Biochemist: The target is a thioesterase from Bacteroidota, possibly just one domain of it. Its sequence is MHDKFLDLATHPFKMRAFMLAKLPSAFFSGVQLRYIDSEKAIVSVPYRWFSTNPFKSTYFACLSMAAEMSTGILAMGHTYKKNPEVSMLVTRVEGNYLKKAKGITTFTCDEGHRIALMIKETLMTGKPTSLTVRSVGVDKYDDIIAEFNITWSFKSKIPTQKDR

The starting minibinder, 70 residues long, is DDKIEVEFEFVVDLPGGRRYRVRIKVTKKDGRLSFVVDLTPLTDDVDPADRQFVLSFVYEILDRILEALQ

Predicted structure:
């Protein structure tokens, strides 16, 4: 993973500005990146502010956005400044809800290596690829709140099988 | 037999002519809630912001279904 991306993602102001510009629903839901390296991302989401109107609750959506971000930030890191550019898109989200959250939920994805290999395959072959990665959300007691499998599609914007 | 499944499919049209097919399946089995969402681009151009918009709408639908099945 490119060191400049890690510096950006861990910067307290630049990362929040990025989220406001590109991920506003996650920003205003309180979703926060807590840790990132080339293999792992940890994302937190608060619970209580989203149930002030039970008929408009976004509880499941907030969990899903945090899980998706934990996988997506790793994908962004491994696509960062690739040439040709690699686009990324969620094509499938699978969620299982095991326990009702009553506080902060922390989602971890540790599959950065698999993501990096798949993006390299996209660049080598010029063909779209897809990969399913897992994110697990736990409460402060380490009880599993929800678990997600998220499928990312990667596509090179310009086929560049150039001669050496 | 203690399984409830609900499945929906629809298309979302976005500004700029981008289109996505959305397929949603919600399952309750043995008291446990789960879902699957498939998002398929129907046009060649893809914008990461589309994902966030479409999924926000989908998650609103899911919230209502999951609360009703709870």
């Amino acid at each position: 993973m490119h060191d400049k991306f890690l510096d950006l993602a861990t910067h307290p102001f630049k990362m929040r500005a990025f989220m406001l510009a590109k991920l506003p629903s996650a920003f205003f839901s309180g979703v926060q990146l807590r840790y990132i390296d080339s293999e792992k991302a940890i994302v937190s989401v608060p619970y209580r502010w989203f149930s002030t109107n039970p008929f408009k609750s976004t509880y499941f959506a907030c969990l899903s956005m945090a899980a998706e971000m934990s996988t997506g930030i790793l994908a962004m890191g491994h696509t960062y400044k690739k040439n040709p550019e690699v686009s990324m898109l969620v094509t499938r989200v699978e969620g299982n809800y095991l326990k009702k959250a009553k506080g902060i939920t922390t989602f971890t994805c540790d599959e950065g290596h698999r993501i990096a290999l798949m993006i390299k395959e996209t660049l080598m072959t010029g063909k779209p690829t897809s990969l399913t990665v897992r994110s697990v959300g736990v409460d402060k007691y380490d009880d599993i709140i929800a678990e997600f499998n998220i499928t990312w599609s990667f596509k090179s914007k310009i086929p560049t099988q150039k001669d050496r | 037999d203690d399984k409830i499944e609900v499945e929906f499919e629809f298309v979302v049209d976005l500004p700029g002519g981008r289109r996505y097919r959305v397929r949603i399946k919600v399952t309750k089995k043995d008291g446990r809630l789960s879902f699957v969402v498939d998002l398929t681009p129907l046009t060649d151009d893809v914008d990461p912001a589309d994902r966030q918009f479409v999924l926000s709408f989908v998650y609103e639908i899911l919230d209502r279904i999951l609360e009703a099945l709870q």

Where does it sit?

Structural biologist: Its third strand pairs with the target strand running through Thr91 to Tyr97, and its helix lies against the target helix bearing Phe60 and Glu68. All structures and binding outcomes here are computed, and none has been measured.

Biochemist: Would P48E be expected to strengthen the binder's grip?

Structural biologist: No, the predicted grip weakens. Pro48, in the binder's helix, has no steady contact. Glutamate there lands near target Glu68, so repulsion may be the cost. Binder Asp63 also loses a hydrogen bond to the backbone of target Thr58.

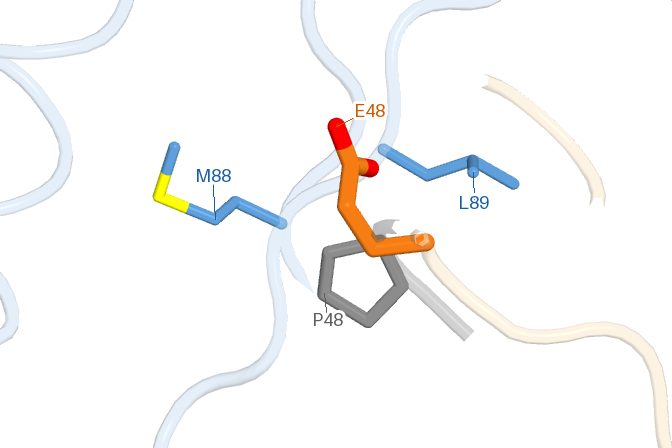
P48E near target Met88 and Leu89, with the old side chain gray, the new one orange and target residues blue. Only one of the repeated predictions is pictured each time, with dashes for its possible hydrogen bonds; the description keeps to bonds found in a majority of the models.

Biochemist: Does the R32K plus V36I variant weaken or strengthen the modelled association?

Structural biologist: It does neither. Both changes are conservative and lie in the pairing strand. Lys32 only grazes target Leu98, where arginine packed, while Ile36 rests on target Arg92 and Glu94 just as valine did. We keep the starting design.

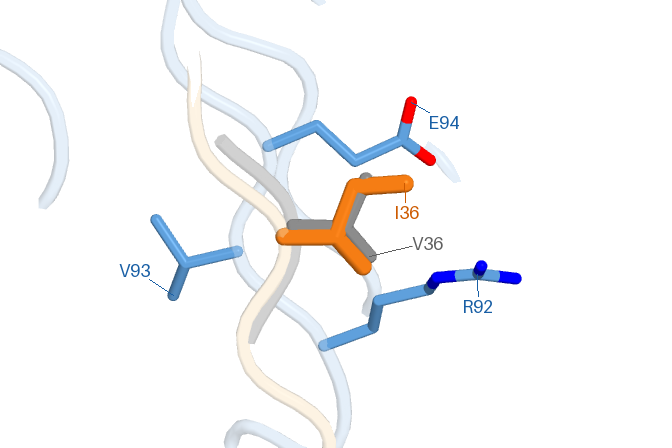
V36I beside target Arg92, Val93 and Glu94.

Biochemist: How would you classify the effect of Y59F on predicted binding?

Structural biologist: Increased. This binder helix ring still packs against target Ala61, Ser64 and Met65, and now reaches Glu68. Binder Leu55 and Gln70 gain packing too. Removing the hydroxyl probably spares a polar group an awkward burial. This becomes the current lead.

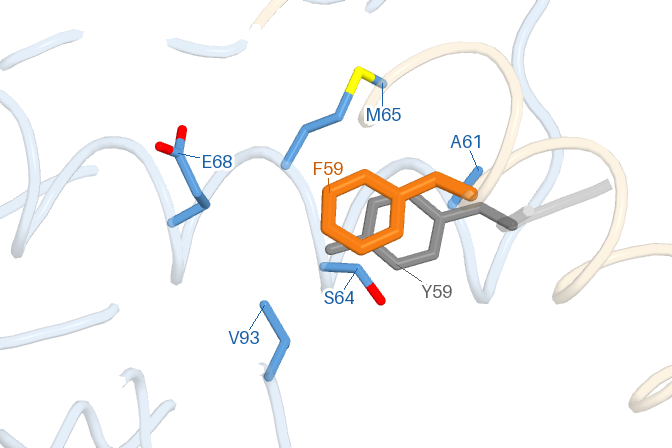
Y59F among target Ala61, Ser64, Met65 and Glu68.

Biochemist: What is the predicted verdict on F35Q with P48E?

Structural biologist: Tighter. On the binder's strand, Gln35 gives up phenylalanine's packing on target Val93, Glu94 and Phe148, but keeps the backbone bond to Gly95 and adds a hydrogen bond to Tyr97. Binder Glu48 now rests on target Met88. Since P48E alone hurt earlier, I suspect the glutamine helps, though the background differs. Both changes enter the current lead.

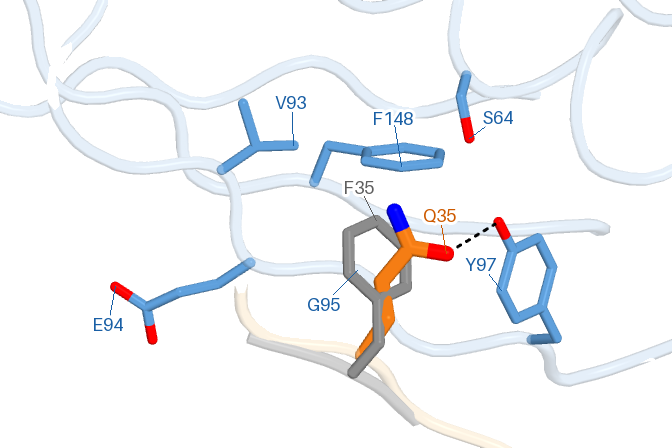
F35Q near target Val93, Gly95, Tyr97 and Phe148.

Biochemist: Does F59K push the predicted affinity up or down?

Structural biologist: Far down, and the binder can no longer be placed reliably. Its Phe59 nestles among target Ala61, Ser64, Met65, Glu68 and Val93. Lysine would presumably bury a charge there and fill the space poorly, despite the nearby glutamate.

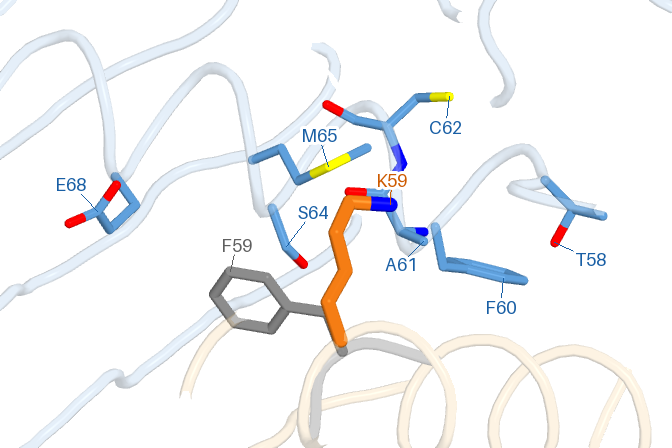
F59K laid onto the earlier design's pose, near target Ala61, Ser64, Met65 and Glu68.

Biochemist: Would Q35F together with L39Q strengthen the modelled grip?

Structural biologist: No, it weakens greatly. Binder Phe35 recovers its old packing but forfeits the hydrogen bond to target Tyr97. Further along the strand, Gln39 keeps the backbone bond to target Thr91 but loses leucine's packing on it. Either loss could be responsible.

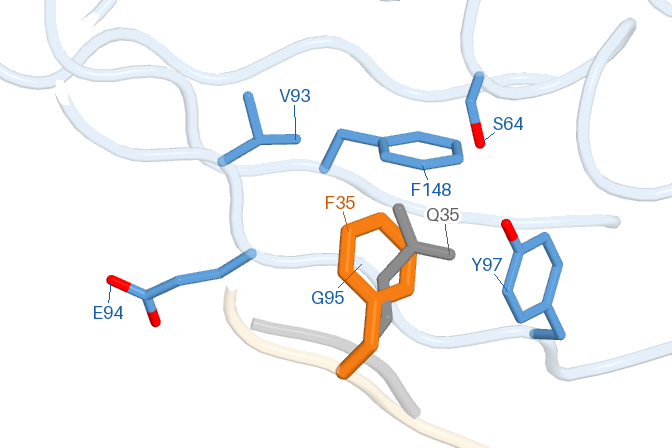
Q35F near target Val93, Gly95, Tyr97 and Phe148.

Biochemist: Is L66S with E67A predicted to weaken or strengthen the association?

Structural biologist: To weaken it sharply. Near the end of the binder's helix, Leu66 spans target Phe60 and Tyr97, whereas serine reaches only Phe60. Ala67 loses glutamate's packing on Phe60 and its hydrogen bond to target Thr58. Together, the smaller side chains probably leave this aromatic patch poorly covered.

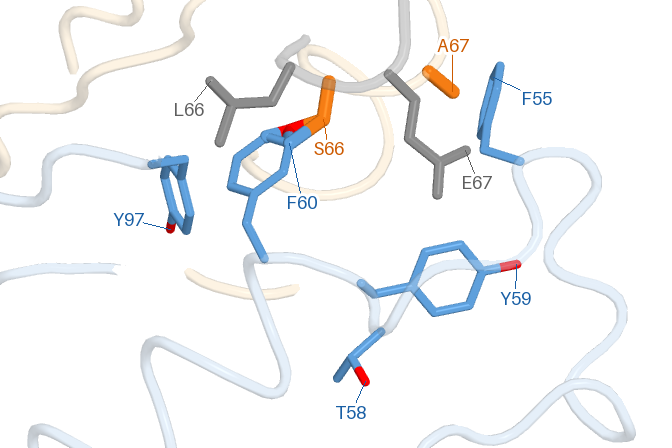
L66S and E67A near target Thr58, Phe60 and Tyr97.

Biochemist: Classify L33F with Q35E: is computed binding increased, decreased or unchanged?

Structural biologist: Decreased. On the binder's strand, Phe33 touches target Phe60 and Tyr97 as leucine did. Glu35 keeps the Tyr97 hydrogen bond and adds one to target Ser64, but binder Asp63 loses its hold on Phe60. The bulkier ring or a partly buried charge could be the cause.

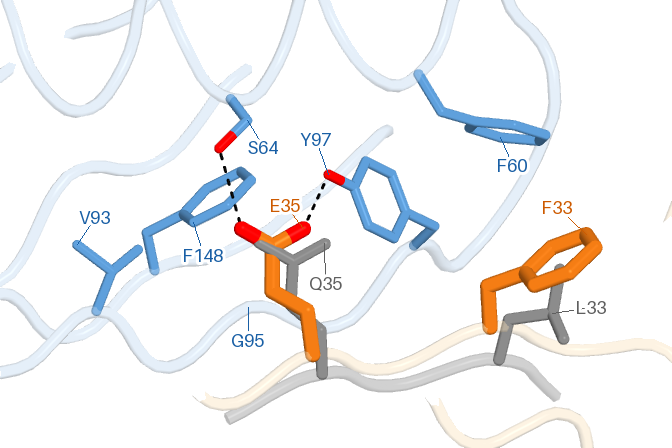
Q35E and L33F near target Phe60, Ser64 and Tyr97.

Biochemist: Your verdict on V36Q plus L66K: tighter, looser or the same?

Structural biologist: Much looser in the prediction, with no trustworthy pose. Binder Val36 packs on target Glu94, and binder Leu66 on target Phe60 and Tyr97. Glutamine favors a strand less than valine does, and lysine brings charge to an aromatic patch, but I can't divide the blame.

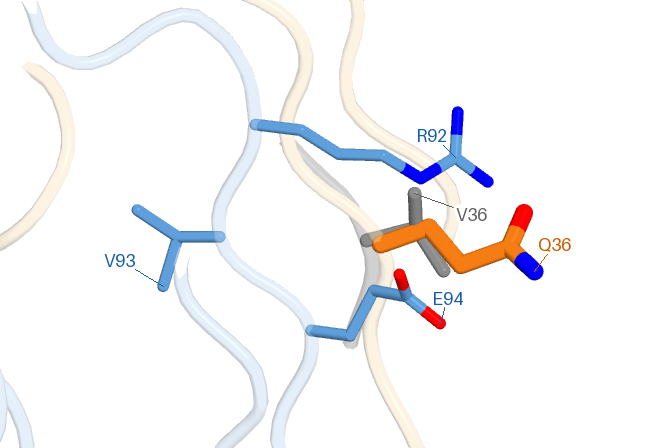
V36Q laid onto the earlier design's pose, beside target Arg92, Val93 and Glu94.

Biochemist: I'd welcome your opinion on which way L33F with V46P moves the expected affinity.

Structural biologist: Down. Binder Phe33 stays against target Tyr97 but loses Phe60, and in the loop before the binder's helix, Pro46 gives up valine's contact with target Leu89. Both variants carrying Phe33 fare worse, which hints at a poor fit without isolating it.

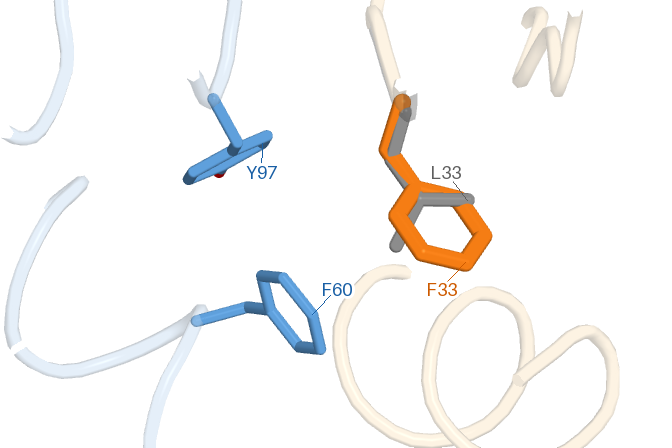
L33F beside target Phe60 and Tyr97.

Biochemist: Would R64K strengthen the predicted grip?

Structural biologist: No, it stays roughly where it was. At this binder helix position, arginine and lysine both merely brush target Thr58, and the charge is conserved. The current lead stands.

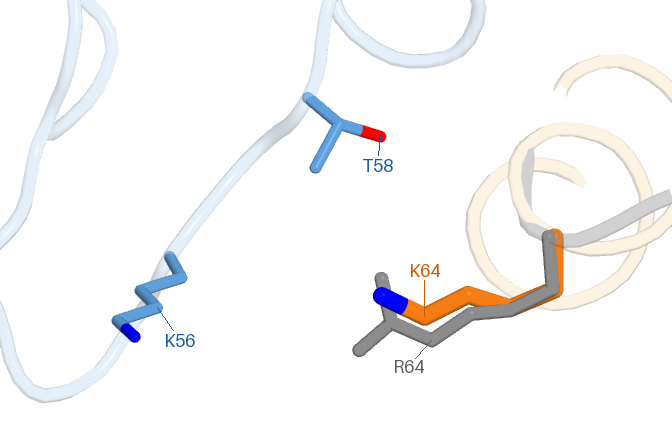
R64K near target Lys56 and Thr58.

Biochemist: Does the E5T and Q35L variant weaken or strengthen the computed association?

Structural biologist: It weakens it severely. Position 5, on the binder's first strand, has no lasting target contact either way. Binder Leu35 still packs on target Tyr97 but cannot hydrogen bond to its side chain, and binder Ser34 slips off target Asn96. I suspect the leucine, though threonine might affect the fold.

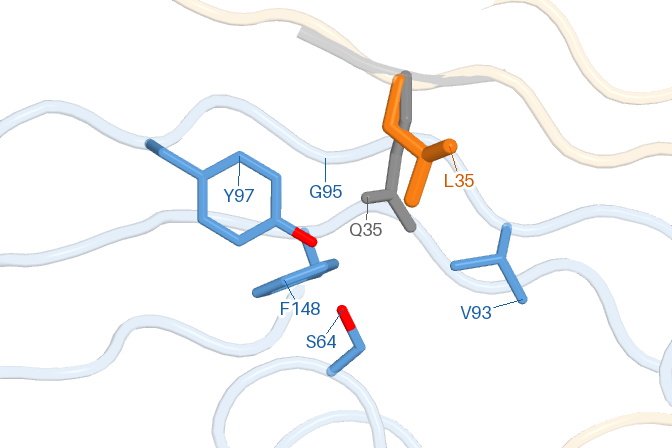
Q35L near target Ser64, Gly95 and Tyr97.

Biochemist: How do you classify D44N with L66Q?

Structural biologist: Predicted binding is greatly decreased. The binder's loop residue Asp44 only skims target Lys155, so asparagine has little to lose. Binder Gln66 keeps target Phe60 but loses Tyr97, and binder Glu67 comes off Phe60. All three polar replacements of Leu66 accompany large drops, suggesting a need for hydrophobic packing, although each comes with another change.

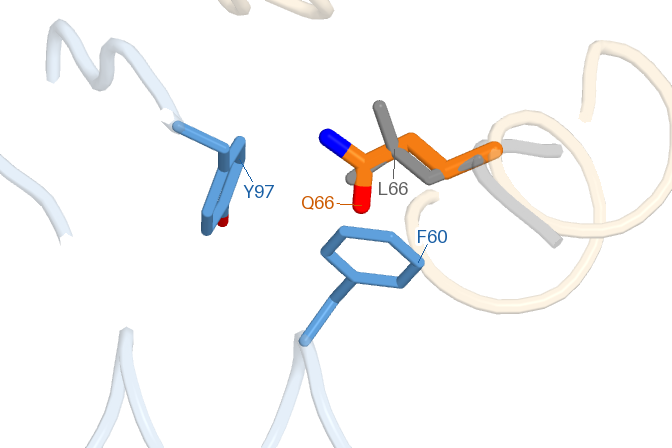
L66Q beside target Phe60 and Tyr97.

Biochemist: And the verdict on V36D with D63E?

Structural biologist: Far looser by prediction, and no pose is convincing. Binder Asp63 hydrogen bonds to target Thr58 and the backbone of Phe60 and Ala61, an arrangement the longer glutamate may overshoot. Meanwhile, binder Asp36 would put a negative charge where valine packs on target Glu94. Either could be enough.

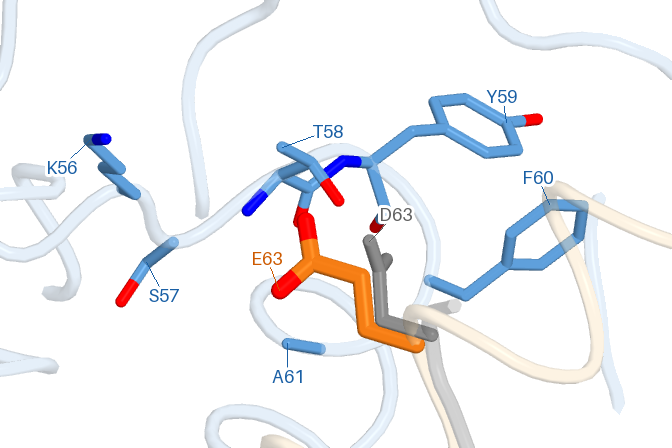
D63E laid onto the earlier design's pose, near target Thr58, Phe60 and Ala61.

Biochemist: Does Q35L by itself push the modelled affinity up or down?

Structural biologist: A long way down. Binder Leu35 retains the backbone bond to target Gly95, but loses the hydrogen bond to Tyr97 and the packing on both. So this change does the damage without E5T, and I infer that the site prefers a hydrogen-bonding partner to a similarly sized hydrocarbon.

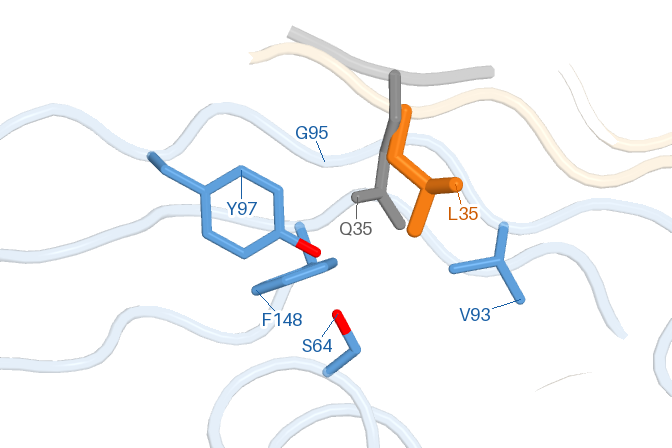
Q35L beside target Val93, Gly95 and Tyr97.

Biochemist: Would Q35S with R51E be expected to strengthen the grip?

Structural biologist: Yes, predicted binding strengthens. Binder Ser35 preserves the Tyr97 hydrogen bond with a shorter side chain. In the binder's helix, Glu51 gives up arginine's salt bridge to target Glu68 and packing on Trp152, instead packing on Leu89 and Val90 and hydrogen bonding to the Val90 backbone. Binder Glu48 gains a hydrogen bond to the target's Met88 backbone, and binder Gln52 gains one to Glu68. Neither change can claim the credit alone, and both join the current lead.

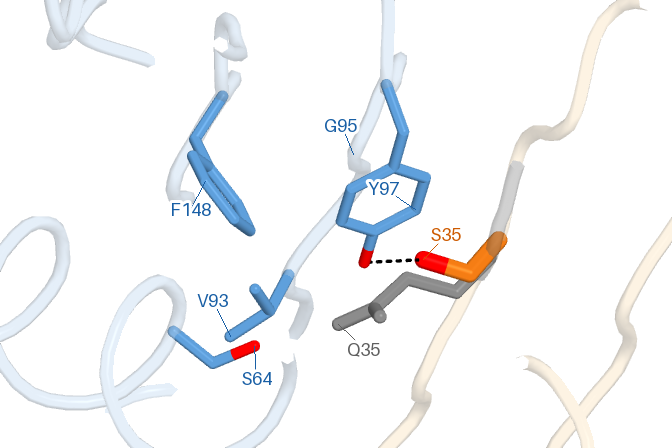
Q35S near target Ser64, Gly95 and Tyr97.

Biochemist: Does V37D plus L39Q weaken or strengthen the predicted association?

Structural biologist: It weakens it drastically, leaving the binder's position uncertain. Binder Val37 and Leu39 make backbone hydrogen bonds to target Val93 and Thr91. Polar replacements could make these in principle, but aspartate especially is a poor strand former, so the pairing strand may be destabilized.

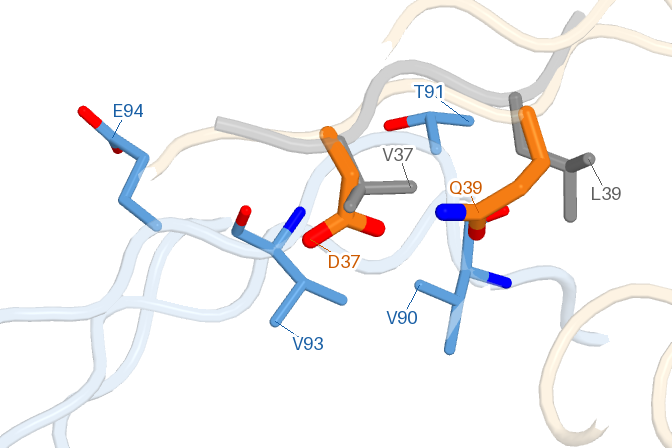
V37D and L39Q laid onto the earlier design's pose, beside target Val90, Thr91 and Val93.

Biochemist: Classify the predicted effect of L33A with E51G.

Structural biologist: Essentially unchanged. Binder Ala33 keeps its backbone bond to target Tyr97 but loses the packing. Gly51 has no steady contact, and binder Glu48 loses its Met88 hydrogen bond, while binder Leu39 regains packing on target Thr91. The contacts don't explain why so much loss costs so little. Neither change is kept.

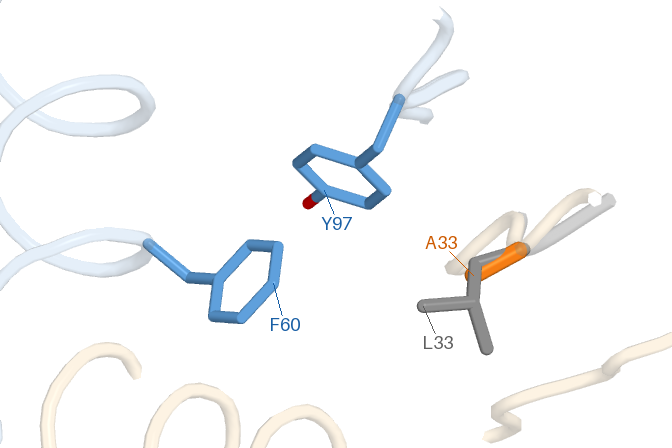
L33A beside target Phe60 and Tyr97.

Biochemist: Which design comes out best overall?

Structural biologist: The one carrying F35S, P48E, R51E and Y59F relative to the start. It is predicted to bind far better than the starting design, and its interface is modelled with confidence. Its sequence is DDKIEVEFEFVVDLPGGRRYRVRIKVTKKDGRLSSVVDLTPLTDDVDEADEQFVLSFVFEILDRILEALQ

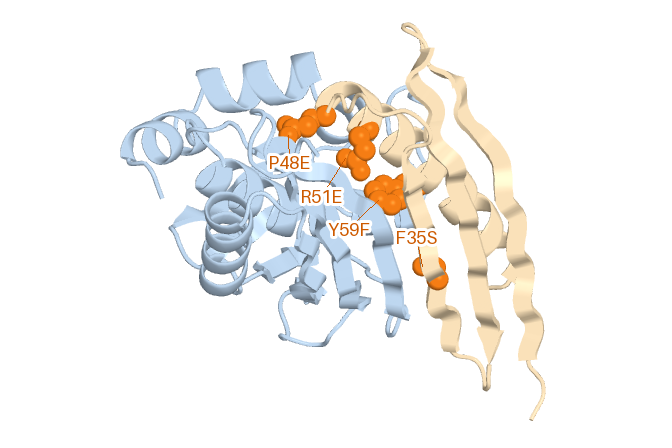
The final complex, with the target pale blue, the binder pale orange and side chains that differ from the start as orange spheres.

Biochemist: So what does this target want from a binder?

Structural biologist: The predictions favor a strand that pairs, through binder positions 33, 35, 37 and 39, with the backbone of target Tyr97, Gly95, Val93 and Thr91. At binder position 35 they favor a neutral hydrogen-bonding side chain, serine or glutamine, facing Tyr97. They lean toward hydrophobic residues at 36, 37 and 39, although the polar replacements there all come in paired changes.

On the binder's helix, they favor phenylalanine at 59 against target Ala61, Ser64 and Met65. With less certainty, they favor the short aspartate at 63 for the backbone around target Phe60, and leucine at 66 across Phe60 and Tyr97. Glutamates at 48 and 51 fit beside target Met88 to Val90, but the first depends on its background and the second seems dispensable. Binder positions 32 and 64 tolerate lysine, and 33 appears to accept alanine.

The clearest things to avoid, by these predictions, are lysine at binder position 59 and leucine at 35. I would also be wary of polar residues at 66, aspartate at 36 or 37, and a bulky ring at 33.